User: The target is a bacterial S-adenosylmethionine tRNA ribosyltransferase, or possibly one domain of it: MADPTPERIAEVLRARLARGTSACPSEIARALRPRGWRPLMDPVREVAARLAERGELEVTQRGEPVDPARARGPVRYRRAKPGGGPPG

The starting design is an 89-residue minibinder: SREEVIRKIREMIRTVKELIRLMKELIRKKGGKNERKYQRFLEALRDLLRDLQRILRAAERGEDDSDEEMEAEAQQYFNEAIRILREAA

This is the structural model for those sequences.
Amino acid sequence: MADPTPERIAEVLRARLARGTSACPSEIARALRPRGWRPLMDPVREVAARLAERGELEVTQRGEPVDPARARGPVRYRRAKPGGGPPG
Amino acid sequence: SREEVIRKIREMIRTVKELIRLMKELIRKKGGKNERKYQRFLEALRDLLRDLQRILRAAERGEDDSDEEMEAEAQQYFNEAIRILREAA
């Protein structure tokens, strides 16, 4: 099976986060490809970082927004609050 | 072996469930100005438990290719749960 495009990854991320609960990167990767999901971890993180830059989602640790470039340890993705995300 | 990884993850899950119980007690006893922080920690612990349970289910169904990597992922979530409890204390 061919690797998912960034557009497909974003679609899956948006759909999952529309449910209103947070998701870890591996949950997204597993949803994209249940077998062989681990190589998708970095593509998922890259797409999530771009969506976070656009204000569509937040990257969090321990319930607090964090900069994905500086985060150490497990992160979660959640839908951005209205008016809370960066412009753009 | 896969069976050893499953046993370890089950043990981690049992421990995280106990950490959740302890966090609930901390919220009940200490409330006040730290209550929002402790509630965020409680939700983070619940999320980590859910992540461990997903890994366990994947291991039980044979869905993952590597016992070592599965164990390492579970260990990361478990270590974070321990760290949350330490920060709350």
């Amino acid at each position: 099976m061919a690797d998912p495009t960034p557009e497909r990854i974003a679609e899956v991320l948006r759909a999952r986060l529309a449910r209103g609960t947070s998701a870890c990167p591996s949950e997204i990767a597993r949803a994209l490809r249940p077998r062989g999901w681990r190589p998708l971890m970095d593509p998922v993180r890259e797409v999530a970082a771009r969506l976070a830059e656009r204000g569509e989602l937040e990257v969090t640790q321990r319930g607090e927004p964090v900069d994905p470039a500086r985060a150490r340890g497990p992160v979660r993705y959640r839908r951005a609050k209205p008016g809370g995300g960066p412009p753009g | 072996s896969r069976e050893e990884v499953i046993r370890k993850i089950r043990e981690m899950i049992r421990t995280v469930k106990e950490l959740i119980r302890l966090m609930k007690e901390l919220i009940r006893k200490k409330g006040g100005k730290n209550e929002r922080k402790y509630q965020r920690f409680l939700e983070a612990l619940r999320d980590l438990l859910r992540d461990l349970q997903r890994i366990l289910r994947a291991a039980e169904r044979g869905e993952d290719d590597s016992d070592e990597e599965m164990e390492a992922e579970a260990q990361q979530y478990f270590n974070e749960a321990i760290r949350i409890l330490r920060e709350a204390a």

Where do they meet?

Model: All structures and binding effects here are computed rather than observed. The site is rich in arginine. The target's Arg30 and Arg38 lie in helices, as do Ser26 and Glu27; Arg76 is on a strand; and Ser22, Cys24, Arg62 and Pro74 are in loops. The binder meets this surface with its second and third helices.

User: If Asp51→Leu/Gln76→Ile/Glu87→Ala were made in the binder, would you call the result stronger or weaker?

Model: Weaker, by prediction. Asp51 in helix 2 and Glu87 in helix 3 give up salt bridges to the target's Arg76 and Arg62, while Ile76 settles against target Pro74. The pose shifts, and binder Asp47 also loses its bridge to Arg76. Lost charge pairing is a plausible cause, though no substitution is isolated. The starting design remains the parent sequence, on which each candidate is built.

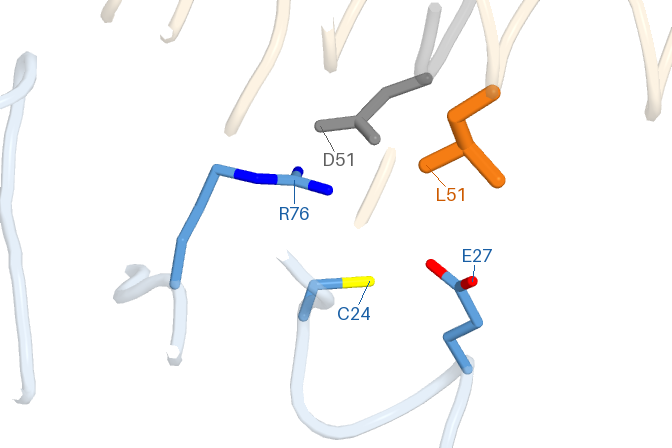
Asp51→Leu near target Cys24, Glu27 and Arg76, with the old binder laid onto the new pose, the old side chain gray, the new one orange and target residues blue. Each close-up shows one of several predicted models, with close polar atoms joined by dashes; the text follows the consensus of the predictions, so the two can differ.

User: Classify Gln76→Met alone as affinity-enhancing, affinity-reducing or neutral.

Model: Neutral in the predictions. The glutamine in helix 3 only grazes target Pro74. Methionine rests against the ring, but that extra nonpolar contact apparently adds little. The parent sequence stays.

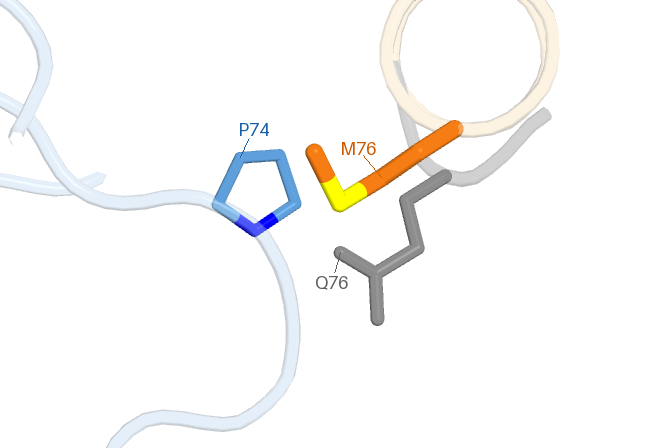
Gln76→Met beside target Pro74.

User: Can I order Glu73→Tyr without worrying about losing binding?

Model: Binding is expected to hold steady. Glu73, in helix 3, hydrogen-bonds to target Ser26 and pairs with Arg30 and Arg38. Tyrosine instead lies against the target's Cys24, Pro74 and Arg76, hydrogen-bonding to the last, and the pose shifts. One set of contacts seems to compensate for the other. Glu73 is kept.

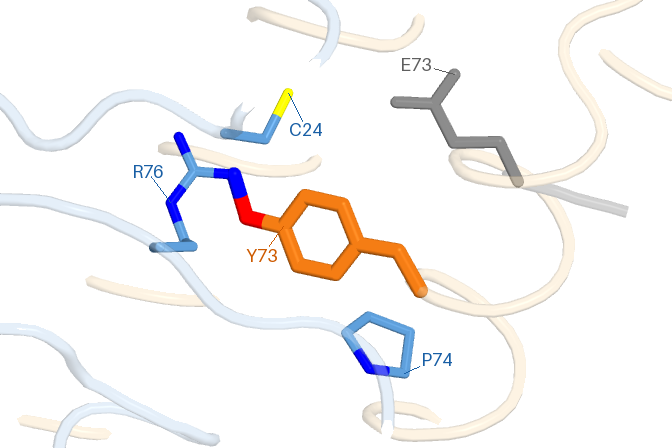
Glu73→Tyr with target Cys24, Pro74 and Arg76, the old binder laid onto the new pose.

User: Say whether Ala58→Tyr/Glu80→Ala/Glu87→Ala raises binding.

Model: It doesn't; it lowers predicted binding. Tyr58 in helix 2 reaches target Arg30, but the two helix 3 alanines lose both salt bridges to target Arg62, along with Glu80's contact with Pro74. Stripping Arg62 of its acidic partners may be costly, though the tyrosine could share the blame. None is adopted.

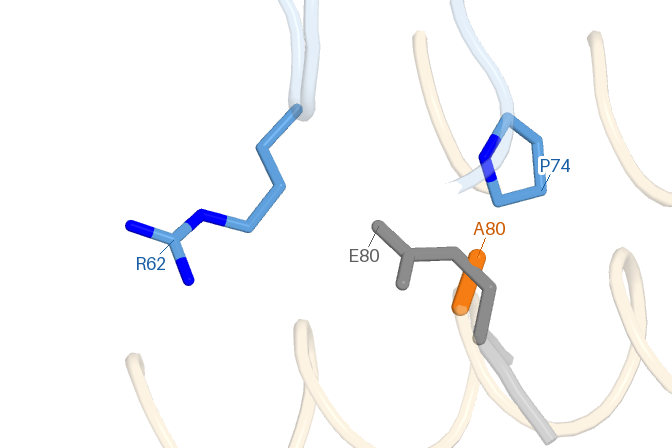
Glu80→Ala near target Arg62 and Pro74.

User: Explain how Arg40→Tyr changes binding.

Model: It erodes modelled binding. Arg40, in helix 2, lies along the target's Gly63 and Glu64 and forms a salt bridge with that glutamate. Tyrosine merely brushes target Arg62 and Lys81. This acidic spot on a largely basic surface appears to suit a positive side chain, and Arg40 stays.

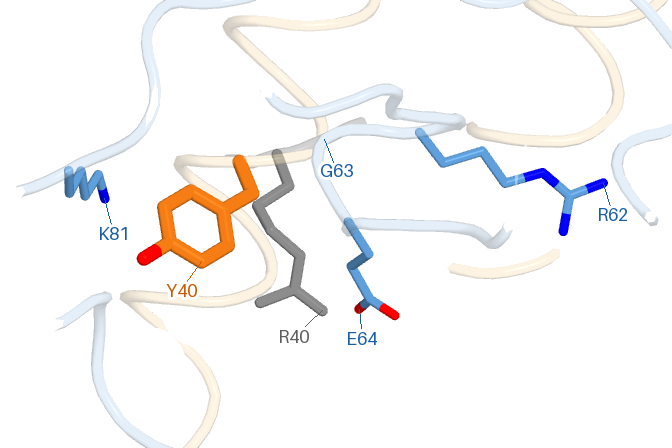
Arg40→Tyr among target Arg62, Gly63, Glu64 and Lys81.

User: Would Glu80→Val make a stronger or weaker binder?

Model: A weaker one, as computed. Valine touches both of the glutamate's target partners, Arg62 and Pro74, but cannot form the salt bridge, and binder Tyr77 slips off Pro74. Nonpolar contact seems a poor replacement for charge here, so the parent sequence stands.

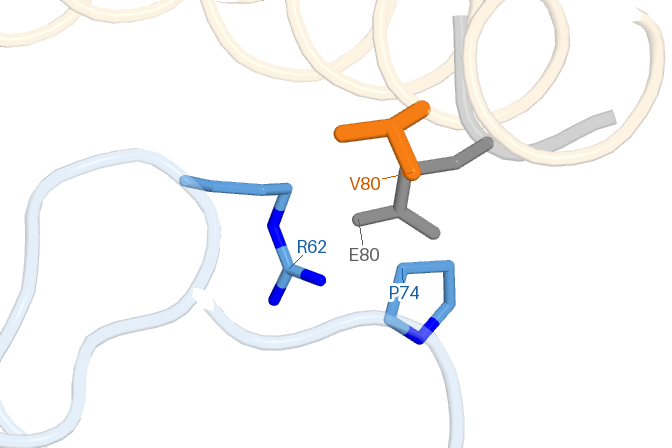
Glu80→Val with target Arg62 and Pro74.

User: How would you classify Glu69→Ala?

Model: As affinity-enhancing, by prediction. Glu69 in helix 3 has a salt bridge and a backbone hydrogen bond with target Arg38; alanine keeps only the packing. Meanwhile binder Asp65 gains contact with target Arg35 and a hydrogen bond to the backbone of Gly36. Perhaps the smaller side chain lets the binder's nearby loop settle closer. This becomes the parent sequence.

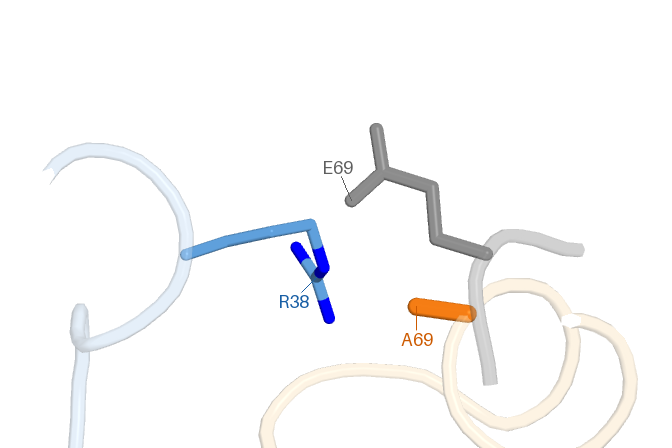
Glu69→Ala beside target Arg38.

User: Can I order Leu26→Ile/Arg54→Leu/Glu63→Leu without losing binding?

Model: Yes, predicted binding improves. Arg54 in helix 2 touches target Glu27 but sits near the like-charged Arg30; leucine rests against both without that repulsion. Binder loop residue Leu63 contacts target Arg35, which the glutamate hardly reached, while binder Asp65 lets go of it. Ile26, in helix 1, has no lasting target contact. The credit cannot be divided, and all three enter the parent sequence.

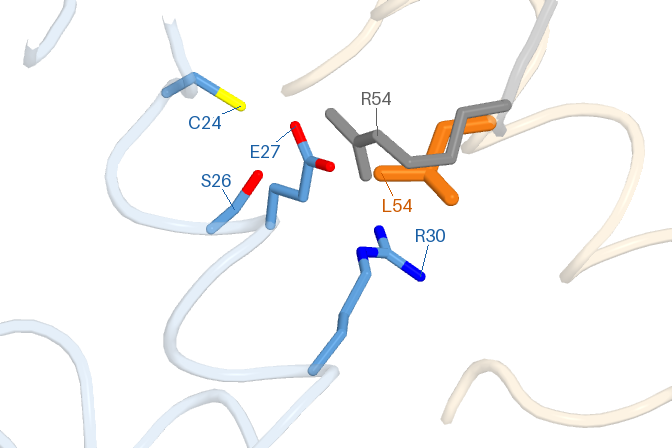
Arg54→Leu with target Cys24, Ser26, Glu27 and Arg30.

User: Does Phe41→Gln raise binding?

Model: No, it is predicted to lower it. The helix 2 phenylalanine lies against target Arg62, whereas glutamine finds no stable partner. An aromatic ring offers arginine a broad, flat surface, which is probably what goes missing. Phe41 stays.

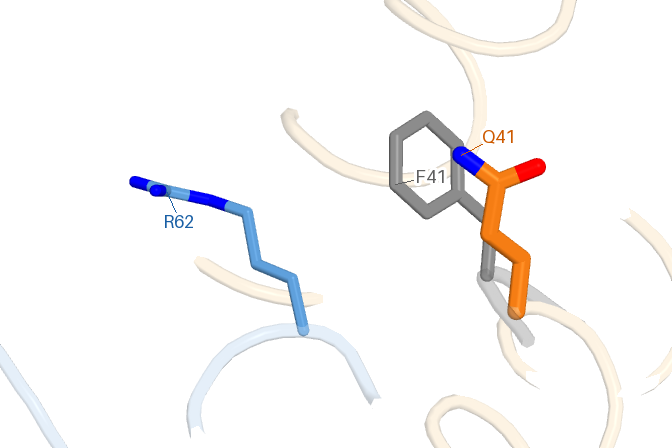
Phe41→Gln near target Arg62.

User: Briefly, how does Glu80→His change binding?

Model: It erodes computed binding severely. Histidine still touches target Pro74, but the salt bridge to Arg62 is gone. As with valine, keeping the proline contact is not enough, which points to the negative charge as what matters. The parent sequence is unchanged.

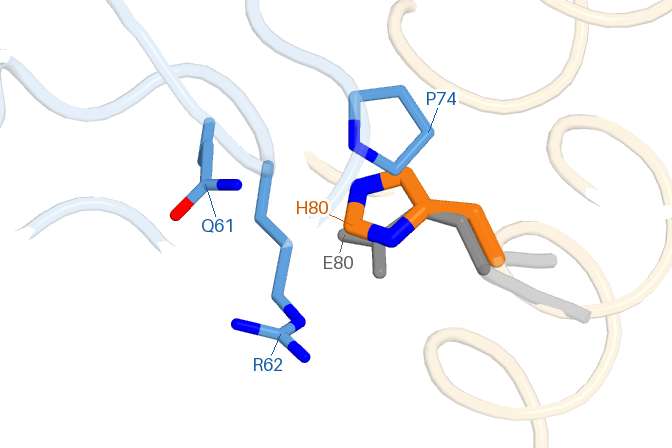
Glu80→His among target Gln61, Arg62 and Pro74.

User: With Asp51→Glu/Leu54→Phe/Gln76→Arg, is the binder stronger or weaker?

Model: Far weaker in the prediction, which yields no reliable placement on the target. In the parent sequence, Asp51 meets target Cys24 and Arg76, Leu54 meets Glu27 and Arg30, and Gln76 skims Pro74. All three replacements are larger, and one adds positive charge near a basic surface, but without trustworthy contacts the cause stays open. None is kept.

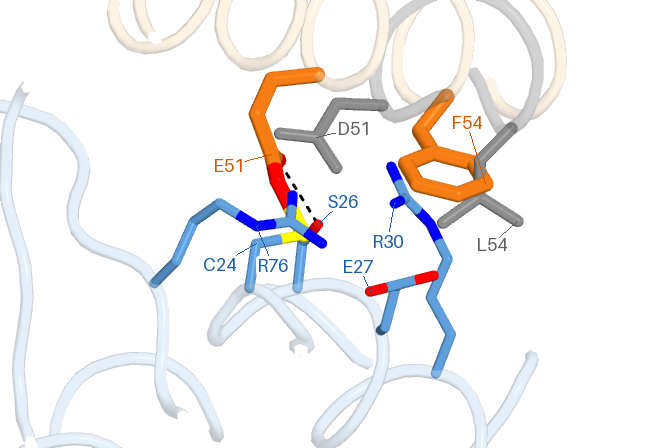
Asp51→Glu and Leu54→Phe with target Cys24, Ser26, Glu27, Arg30 and Arg76.

User: Is Ala58→Lys affinity-enhancing, affinity-reducing or neutral?

Model: Affinity-reducing, as modelled. Alanine scarcely reaches target Arg30, and lysine extends far enough to lie against it. That brings two positive groups together, although added bulk could equally be the trouble. Ala58 stays.

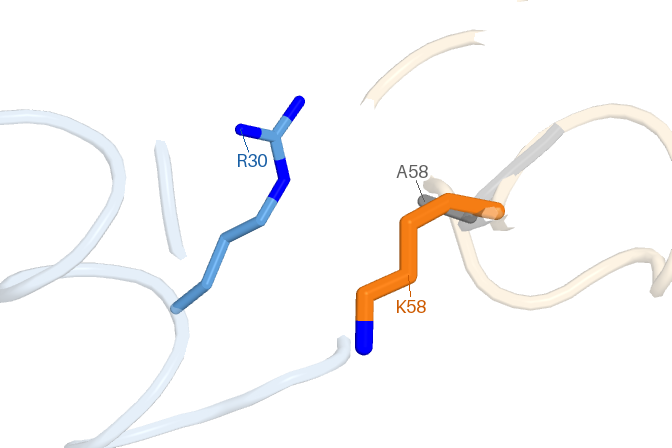
Ala58→Lys beside target Arg30.

User: Can I order Ala44→Val and expect to keep binding?

Model: No, predicted binding drops. Both side chains touch target Arg62 from helix 2, and binder Tyr77 even gains contact with target Cys24, so the contacts don't explain the loss. A branched side chain may fit poorly here, and valine favors helices less than alanine does. The parent sequence stands.

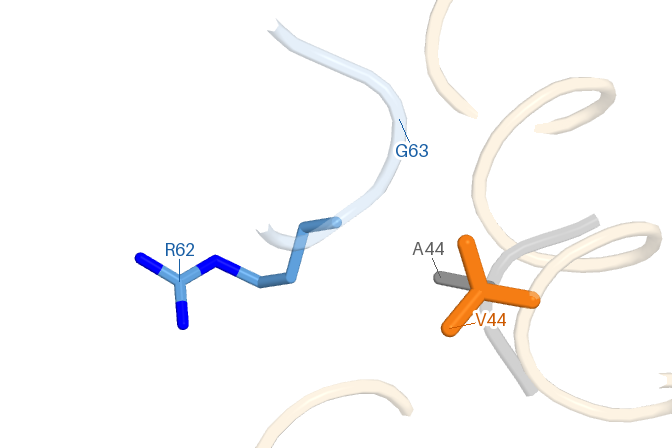
Ala44→Val with target Arg62 and Gly63.

User: Say whether Ala58→Ile raises binding.

Model: It doesn't; modelled binding falls. Isoleucine presses against target Arg30 as lysine does, but is uncharged, so repulsion cannot account for both results. Together with the earlier candidate containing Tyr58, this suggests that the position prefers a small residue. Alanine is retained.

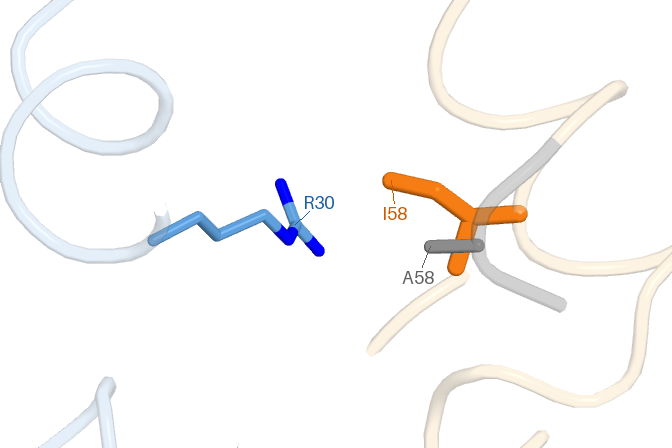
Ala58→Ile beside target Arg30.

User: What does Glu87→Phe do to binding?

Model: It leaves predicted binding about as is. The salt bridge to target Arg62 gives way to a ring resting against the same arginine, apparently an even trade. Position 87 thus looks less dependent on charge than position 80. Glu87 stays.

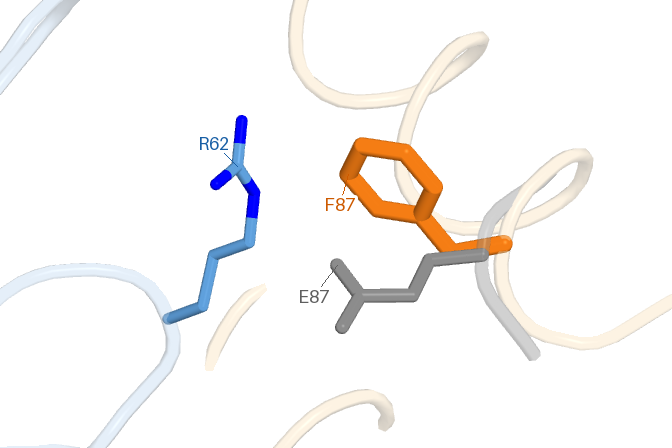
Glu87→Phe beside target Arg62.

User: If Arg40→Asn/Tyr77→Phe/Ile84→Trp were made, would the binder be stronger or weaker?

Model: Much weaker, by prediction. Asn40 loses the target's Gly63 and Glu64. Phe77, in helix 3, lacks the hydroxyl that bonds to target Ser26 and moves from Pro74 to Cys24. Trp84 touches target Arg62 as isoleucine did, but binder Phe41 and Ala44 lose that arginine, possibly through crowding, and binder Glu80 loses Pro74. No single substitution can be blamed, and none is carried forward.

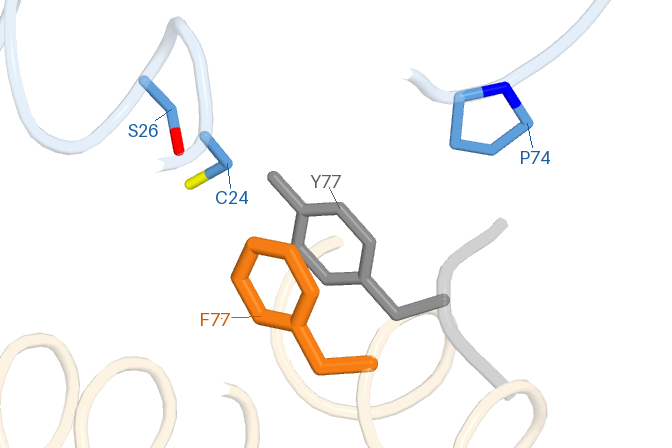
Tyr77→Phe with target Cys24, Ser26 and Pro74.

User: Classify the Asp51→Arg/Tyr77→Phe/Glu87→Tyr variant.

Model: Strongly affinity-reducing as computed, with no dependable binding pose. The substitutions remove the acids paired with target Arg76 and Arg62 and the hydroxyl bonded to Ser26. Arg51 would also put a positive charge near target Arg76, a plausible problem that this combination cannot isolate. The parent sequence stays.

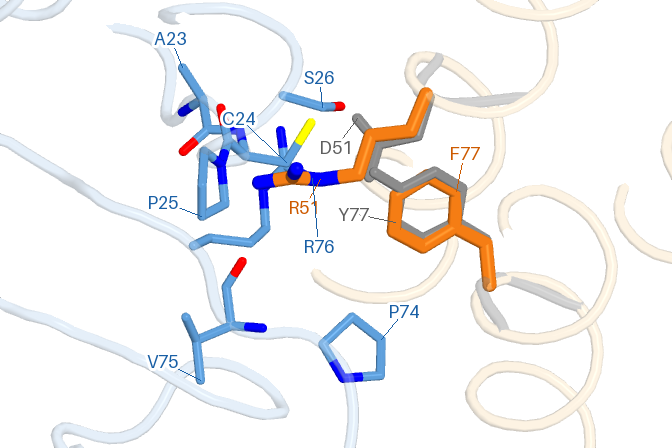
Asp51→Arg and Tyr77→Phe near target Cys24, Ser26, Pro74 and Arg76, the variant laid onto the earlier design's pose.

User: Can I order Leu54→Tyr without worrying about binding?

Model: No, binding is expected to drop sharply. Leucine spans target Glu27 and Arg30; tyrosine keeps only Arg30, and binder Asp51 loses contact with target Cys24. A large, rigid ring may not fit here, which would also agree with the candidate containing Phe54. Leu54 stays.

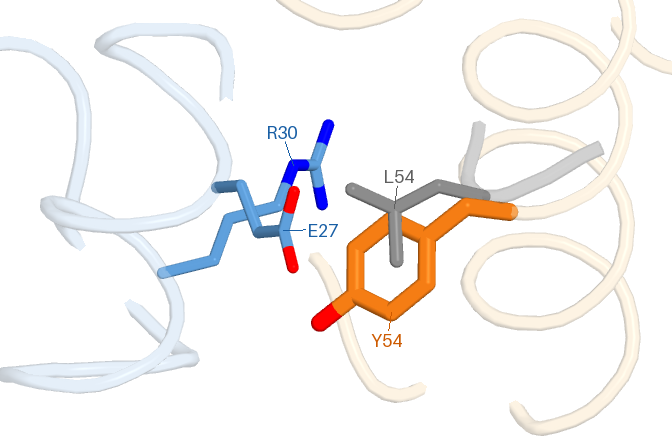
Leu54→Tyr with target Glu27 and Arg30.

User: Does Ile55→Val raise binding?

Model: It does, in the predictions. Either side chain only grazes target Arg30 from helix 2, so direct contact doesn't explain the gain. Elsewhere, binder Glu73 picks up a salt bridge with target Arg38, while binder Asp64 loses a hydrogen bond to target Trp37. Trimming the side chain may subtly adjust how the helices sit. Val55 joins the parent sequence.

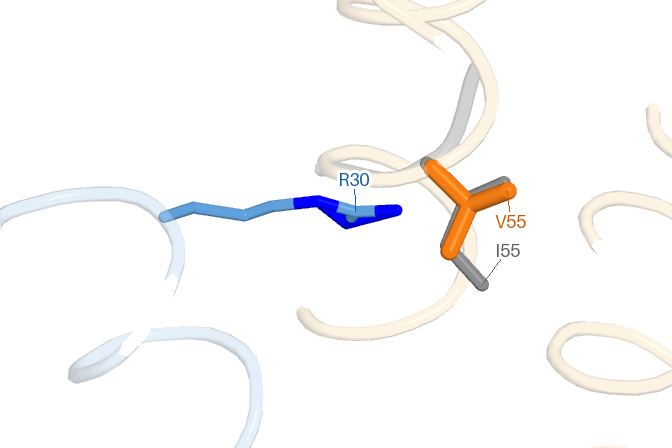
Ile55→Val near target Arg30.

User: Which design comes out best overall?

Model: The one carrying Leu26→Ile/Arg54→Leu/Ile55→Val/Glu63→Leu/Glu69→Ala. It is predicted to bind far better than the starting design, with a confidently modelled interface.

Its sequence is: SREEVIRKIREMIRTVKELIRLMKEIIRKKGGKNERKYQRFLEALRDLLRDLQLVLRAAERGLDDSDEAMEAEAQQYFNEAIRILREAA

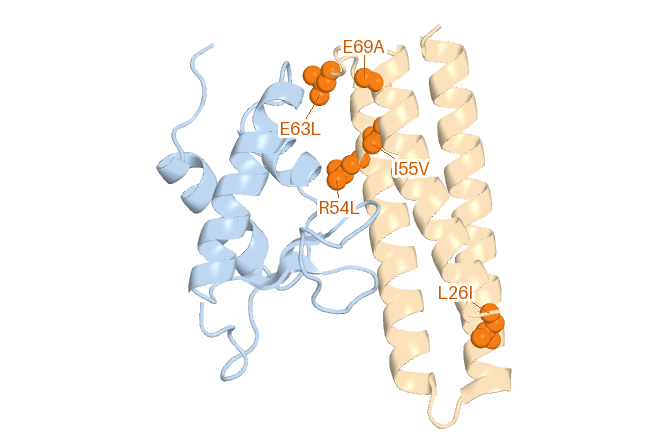
The final complex, with the target pale blue, the binder pale orange and the side chains that differ from the start shown as orange spheres.

User: So what does this target want from a binder?

Model: The predictions favor well-placed acids facing its arginines, supported by packing from side chains of the right size. Around target Arg62, they favor glutamate at binder position 80, phenylalanine at 41 and alanine at 44, while 87 accepts glutamate or phenylalanine. Binder Arg40 supplies the positive partner for target Glu64.

The best design also pairs Asp47 and Asp51 with target Arg76, and bonds Tyr77 to target Ser26, though none of these is tested alone. Its Glu73 bridges target Arg30 and Arg38, but tyrosine does about as well in a shifted pose.

Near target Arg30 and Arg38, the predictions favor compact, uncharged binder residues: Val55, Ala58 and Ala69, plus Leu54, which arrives together with Leu63 against target Arg35. They argue against an aromatic ring at 54, extra bulk at 44 or 58, and giving up the charge at 40 or 80 or the ring at 41.